# Shaping a nanobody against a Flavobacterium T9SS sorting domain

A lone phenylalanine stands out on this site, on a strand beside a leucine, with valine, isoleucine and several lysines nearby. The target is a T9SS type A sorting domain-containing protein from Flavobacterium, and the binder is a 126-residue nanobody.

Target sequence: MSFDVQVAIALSPNPSNGELIKINSNLELDVIELYAVNGQLVQKIEQPTRVGEVYELKNLEKGFYLAKITTGAQSVIKKIIVQ

Starting nanobody: QVQLVESGGGSVQAGGSLRLSCAASGNTSRILTIGWFRQAPGKEREGVAALISMDGYIYYADSVKGRFTVSLDNAKNTVYLQMNSLKPEDTALYYCAAMARRYPPGSSKFEIEAYWGQGTQVTVSA

Predicted complex (target, then binder):
Amino acid sequence: MSFDVQVAIALSPNPSNGELIKINSNLELDVIELYAVNGQLVQKIEQPTRVGEVYELKNLEKGFYLAKITTGAQSVIKKIIVQ
Amino acid sequence: QVQLVESGGGSVQAGGSLRLSCAASGNTSRILTIGWFRQAPGKEREGVAALISMDGYIYYADSVKGRFTVSLDNAKNTVYLQMNSLKPEDTALYYCAAMARRYPPGSSKFEIEAYWGQGTQVTVSA
Repeated sequence: MSFDVQVAIALSPNPSNGELIKINSNLELDVIELYAVNGQLVQKIEQPTRVGEVYELKNLEKGFYLAKITTGAQSVIKKIIVQ
Repeated sequence: QVQLVESGGGSVQAGGSLRLSCAASGNTSRILTIGWFRQAPGKEREGVAALISMDGYIYYADSVKGRFTVSLDNAKNTVYLQMNSLKPEDTALYYCAAMARRYPPGSSKFEIEAYWGQGTQVTVSA
């Protein structure tokens, strides 16, 4: 049974107040990149650390973001809403 | 790799309506977001509204919620911004913008790149 990488990576809470967003995945994530709606890269996390199956994004300002998450040879896009 | 052309700007009295169009061409299947920004003289460019292609979510800035509506004509690759109840503070140069996947030569991984139109002027008089 094939597993979609989009489904294997879950973010919560979303929407968020921006203080803490948890990324749940049993995959080893190589890079997390956050883009603002204007296309500006606002944060890049290489070799993010995890505790168990959780990676953390902290202290995001209000707004809309796209997260480009790279694992192995794949990259996926997740949306993030901070309000 | 993505070209964006805006139209529909003009002058209107406060309380009036305008509809902006943004025609997209090129590698449109790679678009992740497409939407609208505006810049008034002496102010920073700000996001107005954007359509997120992956799930159809539409983001609106607080200042335009309830007054502006985004819609899409897939057959024409065109995104519309219906602007109702216009106020003088909506006066600005309105840009269509998109984020899209870009695949560098010899790579199966993509980068995110932003594309911008040339802008269309909206002027709202008191």

Nothing was measured in a lab, so every structure and outcome here is a computed prediction. Numbering runs sequentially along each chain, not by an antibody scheme. Changes were always made to the binder, and the residues they touch are the target's. Each trial was built on and compared with the reference, meaning the best design up to that point.

## 1. Y57R/K109R

Y57 in CDR2 lay against target K79 and I81, while K109 in CDR3 touched A73 and hydrogen-bonded to the G72 backbone. Predicted engagement of the target waned in this variant. No reliable complex emerged. An arginine at 57 may have been repelled by target K79, though the two changes were not separated.

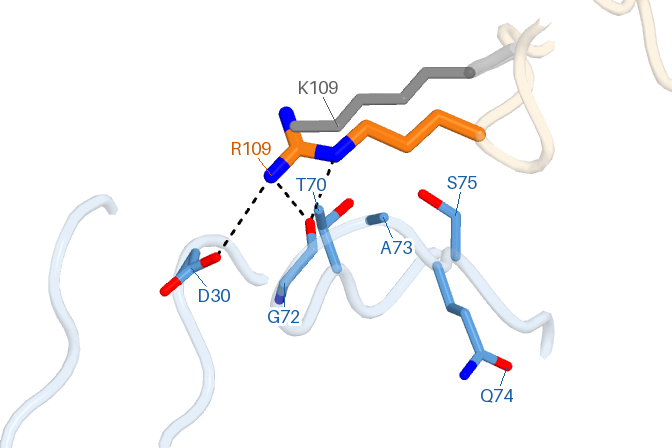
K109R near target D30, G72 and A73, with the old side chain gray, the new one orange and target residues blue. In every panel, a dashed line is a polar contact in that particular model; the text goes by what most predictions agree on, which may be fewer bonds.

## 2. L32E/I52K

L32 in CDR1 rested on target L66 and I77, and I52 in CDR2 on F64. Consider replacing both with charged residues, which greatly worsened predicted binding. The binder found no convincing placement, probably because burying charges against a hydrophobic patch is costly.

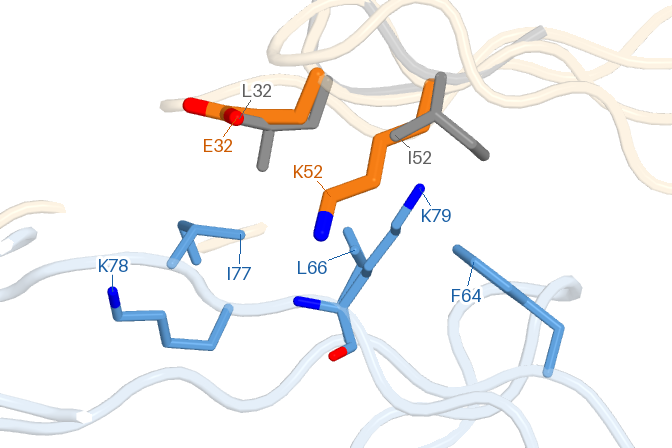
L32E/I52K laid onto the earlier design's pose, near target F64, L66 and I77.

## 3. A50W/I52F

In CDR2, A50 only grazed target V37, and I52 reached just F64. Under A50W/I52F, modelled binding was much better, and this became the reference.

W50 settled on V37, and F52 spread over V37, F64, L66 and K79, although binder Y57 let go of K79. The two rings likely filled space that the smaller side chains had left open above the hydrophobic patch.

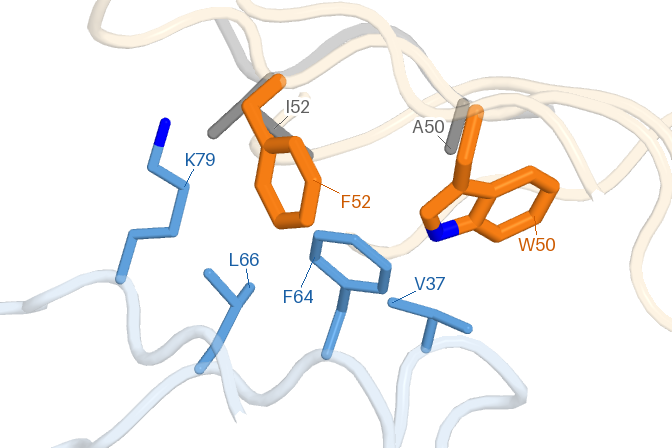
A50W/I52F with target V37, F64, L66 and K79.

## 4. L32I/K109R

L32 sat on target L66 and I77, and K109 now touched only A73. Swapping in L32I/K109R left a stronger predicted binder, and both changes were carried forward.

I32 kept the same partners. R109 formed a salt bridge with target D30, lay along T70, A73 and Q74, and hydrogen-bonded to the G72 and A73 backbones. Arginine's broad, multi-donor tip plausibly suited this loop, which would point to Y57R as the trouble in trial 1. L32I may also have contributed.

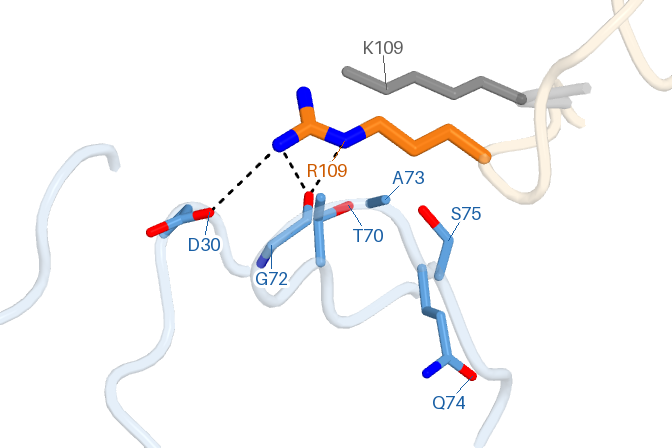
K109R with target D30, T70, G72, A73 and Q74.

## 5. Y59F/M99L/S108G

Y59 in CDR2 covered target G63, F64 and I81. In CDR3, M99 touched V37, G39 and L66, and S108 touched Q74. With these three changes, the modelled complex seemed far more loosely bound.

F59 lost I81, L99 lost L66, and G108 held no lasting contact. Binder R109 also lost its bridge to D30 and its hold on T70 and G72. The damage was spread too widely to assign from this trial alone.

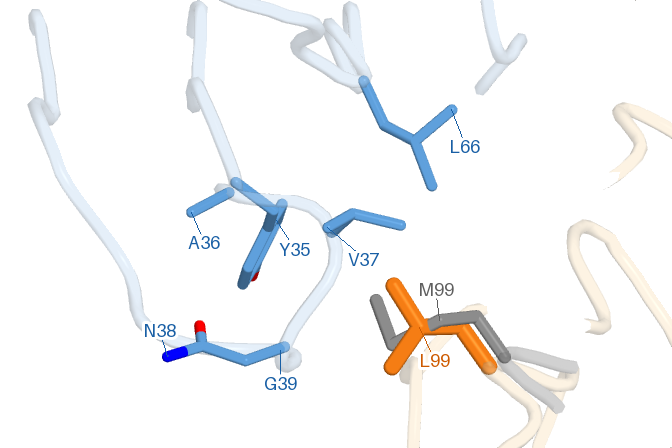
M99L near target V37, G39 and L66.

## 6. D55F/I112L

D55 in CDR2 formed a salt bridge with target K79, and I112 in CDR3 nestled against Y35, K68 and I77. The computed binding call for D55F/I112L was a large loss. No dependable pose was found. Phenylalanine cannot pair with a lysine's charge as aspartate does, but leucine's different branching may have mattered too.

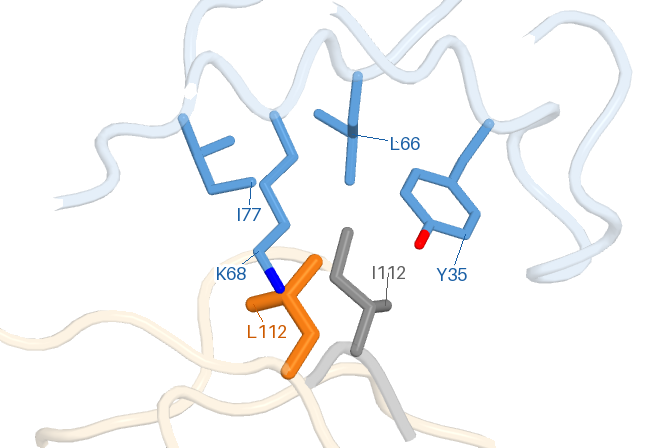
I112L near target Y35, K68 and I77.

## 7. W50A/F52I

W50 touched target V37 and F64, while F52 spanned F64, L66, I77 and K79. Predicted engagement fell sharply when both reverted to the starting residues. A50 hardly reached V37, and I52 kept only F64. This mirrored trial 3 and supported the value of the aromatic pair, even with I32 and R109 present.

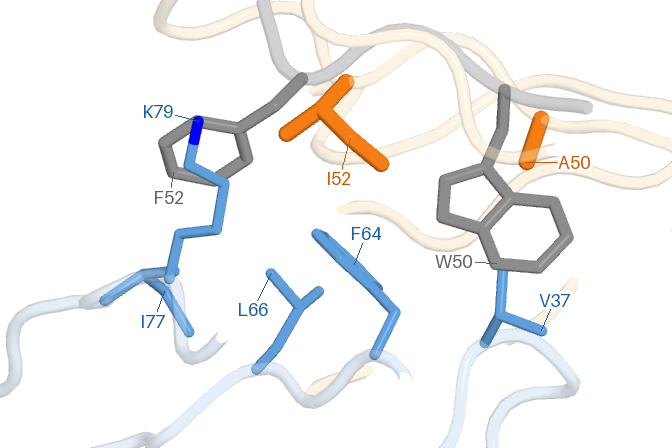
W50A/F52I with target V37, F64, L66, I77 and K79.

## 8. F52Y/R109K/I112L

F52 lay on the hydrophobic patch, R109 gripped target D30 and the loop around A73, and I112 met Y35, K68 and I77. Consider these three conservative changes, which together made predicted binding much worse.

Y52 lost I77, K109 had no stable partner, and L112 lost K68. Similar chemistry apparently did not preserve the fit, though no single change could be blamed.

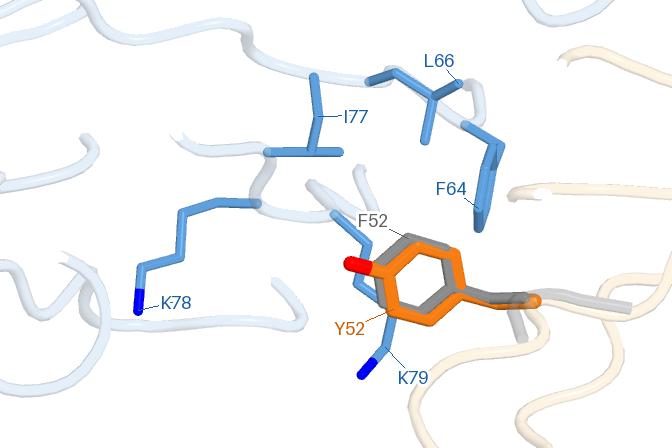
F52Y near target F64, L66, I77 and K79.

## 9. D55E/R101Y/I112V

D55 paired with target K79, R101 in CDR3 just brushed I77, and I112 touched Y35, K68 and I77. Under these changes, modelled binding was far worse.

Y101 gained contact with I77, but E55 lost the salt bridge and the shorter V112 retained only I77. Binder T33 also slipped off F64 and L66. The losses seemingly outweighed the new contacts, which included a backbone hydrogen bond from binder I32 to K79.

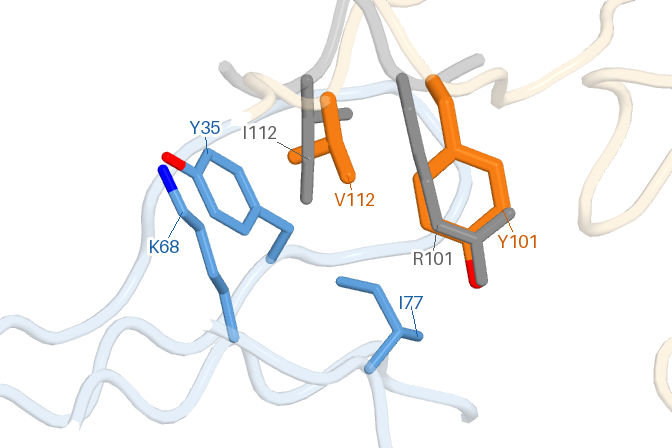
R101Y/I112V with target Y35, K68 and I77.

## 10. S108G/A114T

S108 leaned on target Q74, and A114 scarcely reached N38. Swapping in S108G/A114T left about as good a predicted binder, so the reference stayed.

G108 made backbone hydrogen bonds with target A73 and S75, while T114 remained peripheral. Glycine's flexibility may have let the backbones meet, but the new bonds brought no clear net benefit here.

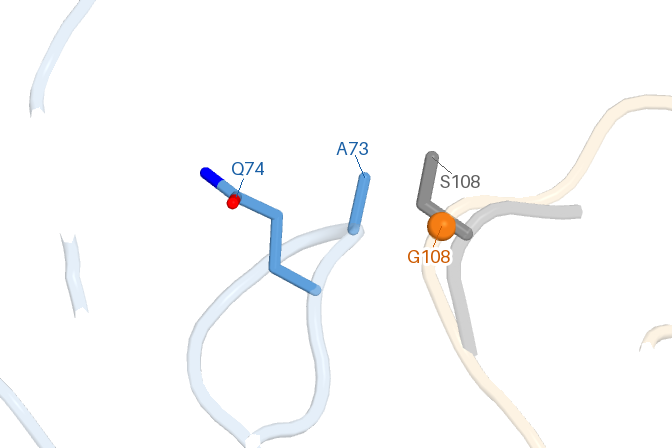
S108G beside target A73 and Q74.

## 11. W50M/F52M

W50 and F52 together covered target V37, F64, L66, I77 and K79. With two methionines, the modelled complex seemed more loosely bound.

M50 kept V37, and M52 kept L66 and K79, but neither touched F64. The drop was milder than in trial 7, suggesting that flexible hydrophobic bulk could partly stand in for the rings.

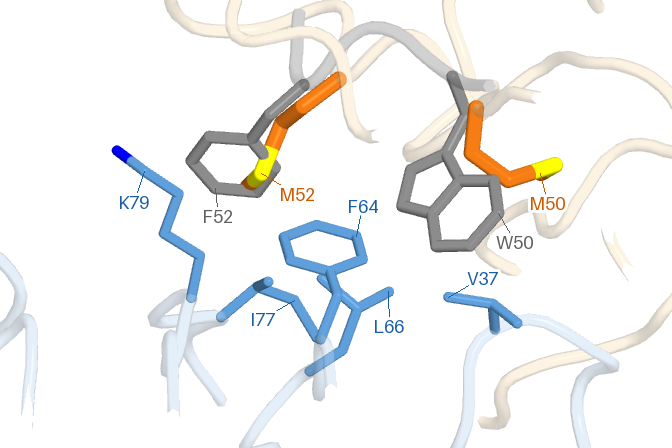
W50M/F52M with target V37, F64, L66, I77 and K79.

## 12. F52W/D55E

F52 touched target F64, L66, I77 and K79, and D55 paired with that same lysine. The computed binding call for F52W/D55E was a heavy loss.

W52 traded I77 for K78, E55 kept the salt bridge, and binder I112 lost K68. These modest shifts did not explain the size of the drop, though the longer side chains may have crowded the area around K79.

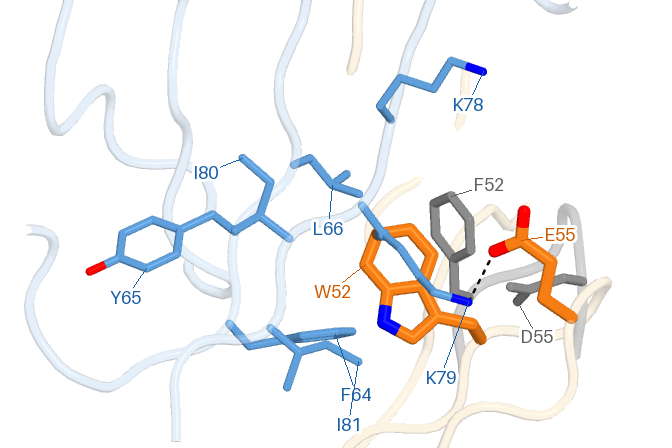
F52W/D55E with target F64, L66, K78 and K79.

## 13. I32N/S108P

I32 rested on target L66 and I77, and S108 on Q74. Engagement by the I32N/S108P variant was predicted to weaken greatly.

N32 kept both neighbors, but placed a polar amide against hydrocarbon. P108 only skimmed A73, and proline lacks a backbone NH to donate. Either could have unsettled the interface, where binder F52 also lost I77.

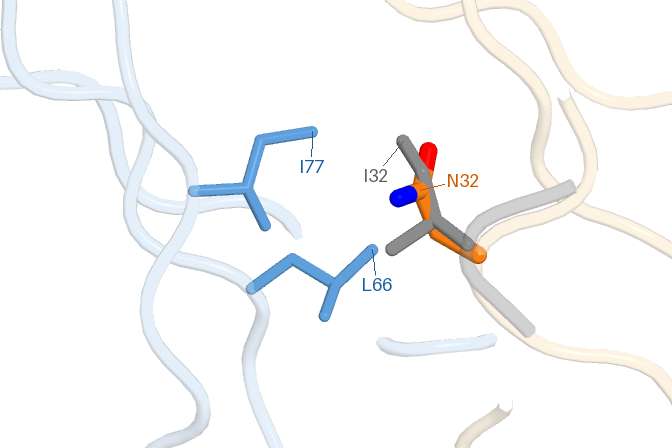
I32N beside target L66 and I77.

## 14. W50A/R109K

W50 lay on target V37 and F64, and R109 tied D30 to the loop around A73. Consider reverting both, which cut predicted binding steeply.

A50 barely met V37. K109 kept A73 and the G72 hydrogen bond, but made no bridge to D30. Binder F52 was still present, so that ring evidently could not compensate for both changes.

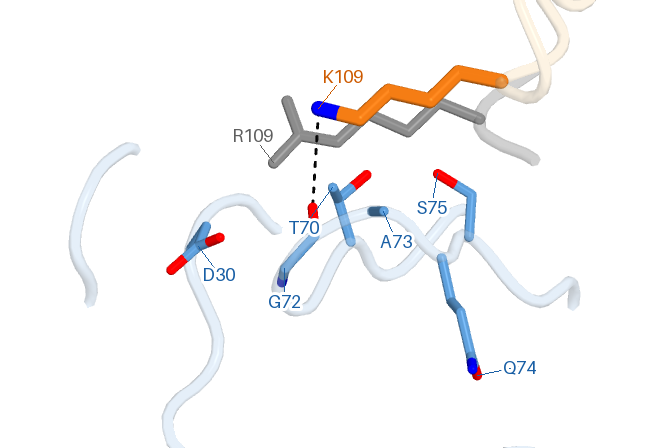
R109K near target D30, G72 and A73.

## 15. W50A/R109L

The same two positions changed, again starting from W50 on target V37 and F64 and R109 bridged to D30. Under W50A/R109L, modelled binding was much worse.

A50 touched only F64. L109 lay against A73 and Q74 without the salt bridge or hydrogen bonds. Since W50A was shared with trial 14, the separate cost of losing arginine stayed uncertain.

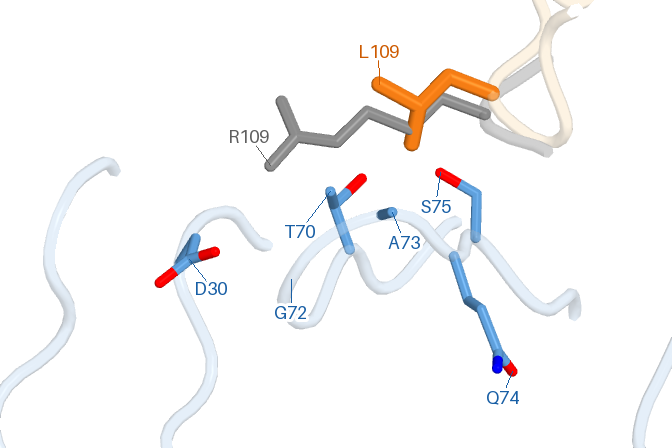
R109L near target D30, A73 and Q74.

## 16. W50K/I112Y

W50 covered target V37 and F64, and I112 fitted among Y35, K68 and I77. Swapping in W50K/I112Y left a far weaker predicted binder, with no trustworthy pose. Lysine would put a charge on hydrophobic surface, and tyrosine may have been too large for the space at 112.

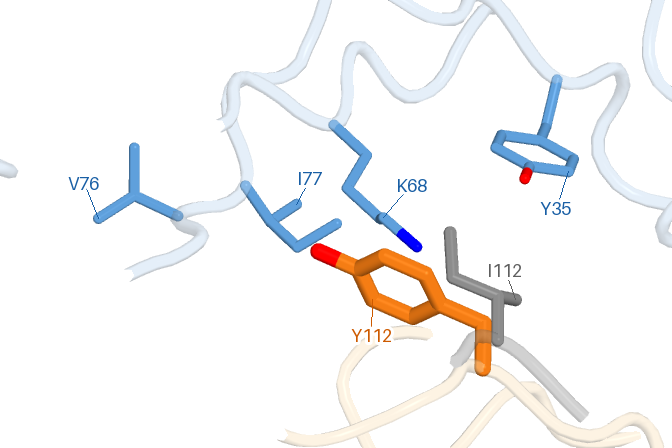
I112Y laid onto the earlier design's pose, near target Y35, K68 and I77.

## 17. M99L/R101M/S108G

M99 touched target V37, G39 and L66, R101 grazed I77, and S108 touched Q74. With these changes, the modelled complex seemed more tightly bound, and it became the reference.

L99 kept V37 and G39, M101 made no persistent contact, and G108 again bonded to the A73 and S75 backbones. Removing a positive charge near a lysine-rich face may have helped, but the contacts did not settle the cause. Because M99L and S108G also appeared in trial 5, Y59F became the likelier culprit there.

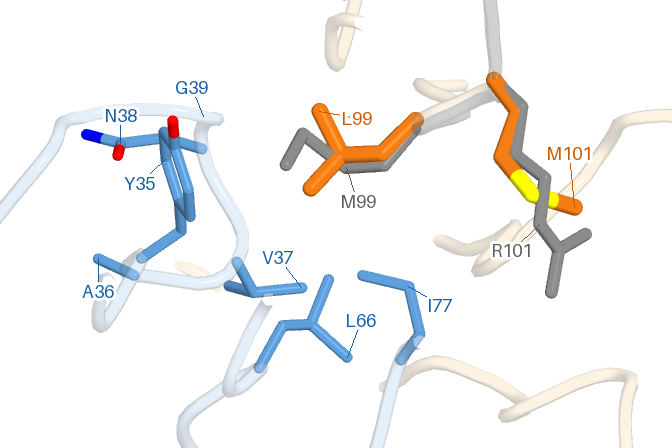
M99L/R101M near target V37, G39, L66 and I77.

## 18. F110G/I112E

F110 in CDR3 lay across target K68, S75, V76 and I77, with a backbone hydrogen bond to K68. I112 sat alongside, on Y35, K68 and I77. The computed binding call for F110G/I112E was a major loss, and no credible complex formed. Stripping out both hydrophobic side chains probably cost more than a glutamate near K68 could repay.

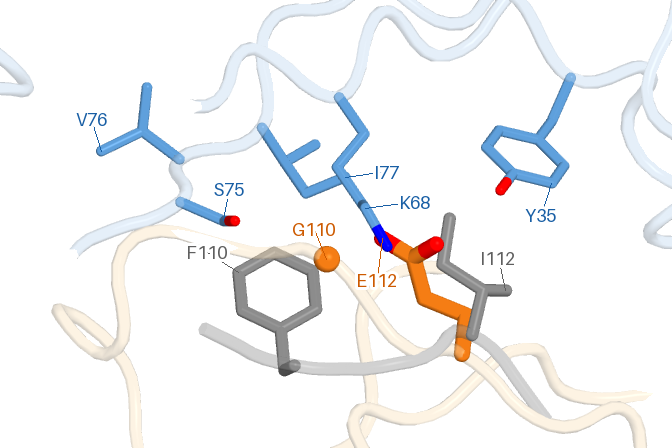
F110G/I112E laid onto the earlier design's pose, near target Y35, K68, S75, V76 and I77.

## 19. D55Y/L99F

D55 paired with target K79, and L99 sat against V37 and G39. Predicted engagement by this variant dropped steeply, leaving no well-defined pose. Tyrosine removed the charge facing K79, and a rigid ring at 99 may not have fitted against the target loop.

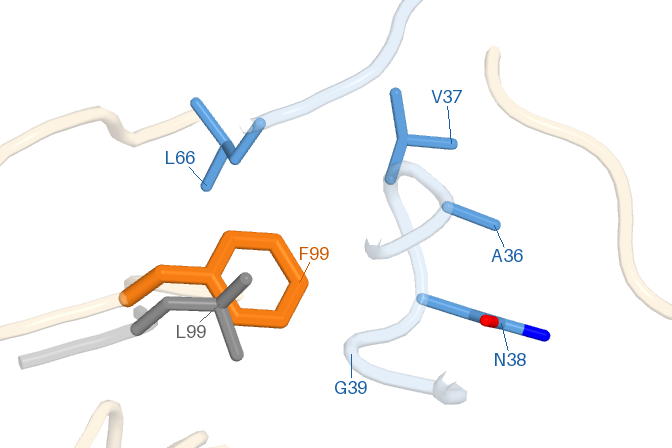
L99F near target V37, G39 and L66.

## What this target wants from a binder

The best design came from trial 17 and was predicted to bind far better than the start, with a confidently modelled interface. It carried L32I/A50W/I52F/M99L/R101M/S108G/K109R.

Final nanobody: QVQLVESGGGSVQAGGSLRLSCAASGNTSRIITIGWFRQAPGKEREGVAWLFSMDGYIYYADSVKGRFTVSLDNAKNTVYLQMNSLKPEDTALYYCAALAMRYPPGSGRFEIEAYWGQGTQVTVSA

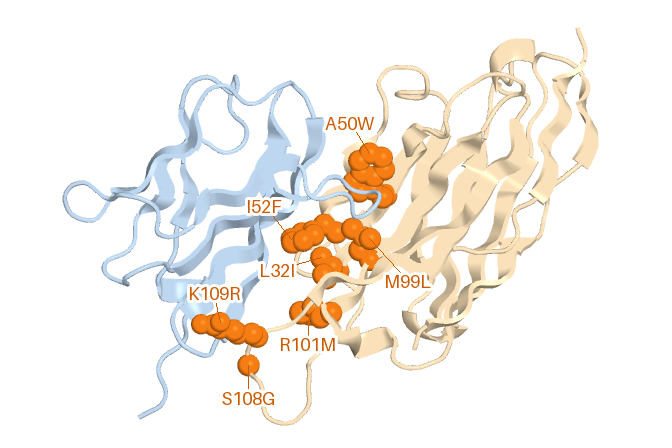
The whole final complex, with the target pale blue, the binder pale orange and side chains that differ from the start as orange spheres.

The predictions favor an aromatic core, with binder W50 and F52 covering target V37, F64, L66 and I77. Around it, they favor an aliphatic residue at binder position 32, tyrosines at 57 and 59, and leucine or methionine at 99. In CDR3, they favor keeping F110 and I112 against target K68 and I77, while glycine at 108 allows backbone pairing.

At the edges, they favor binder D55 facing target K79 and binder R109 reaching target D30 and the neighboring loop. The final model also paired binder D62 with target K62.

Most changes came in groups, so the warnings are inferences. The predictions argue against charged or polar groups on the hydrophobic patch, shrinking the aromatic pair, and giving up either the D55 or the R109 salt bridge. Even close substitutes deserve caution, since every variant that replaced F52, D55, R109 or I112 was predicted to bind less well.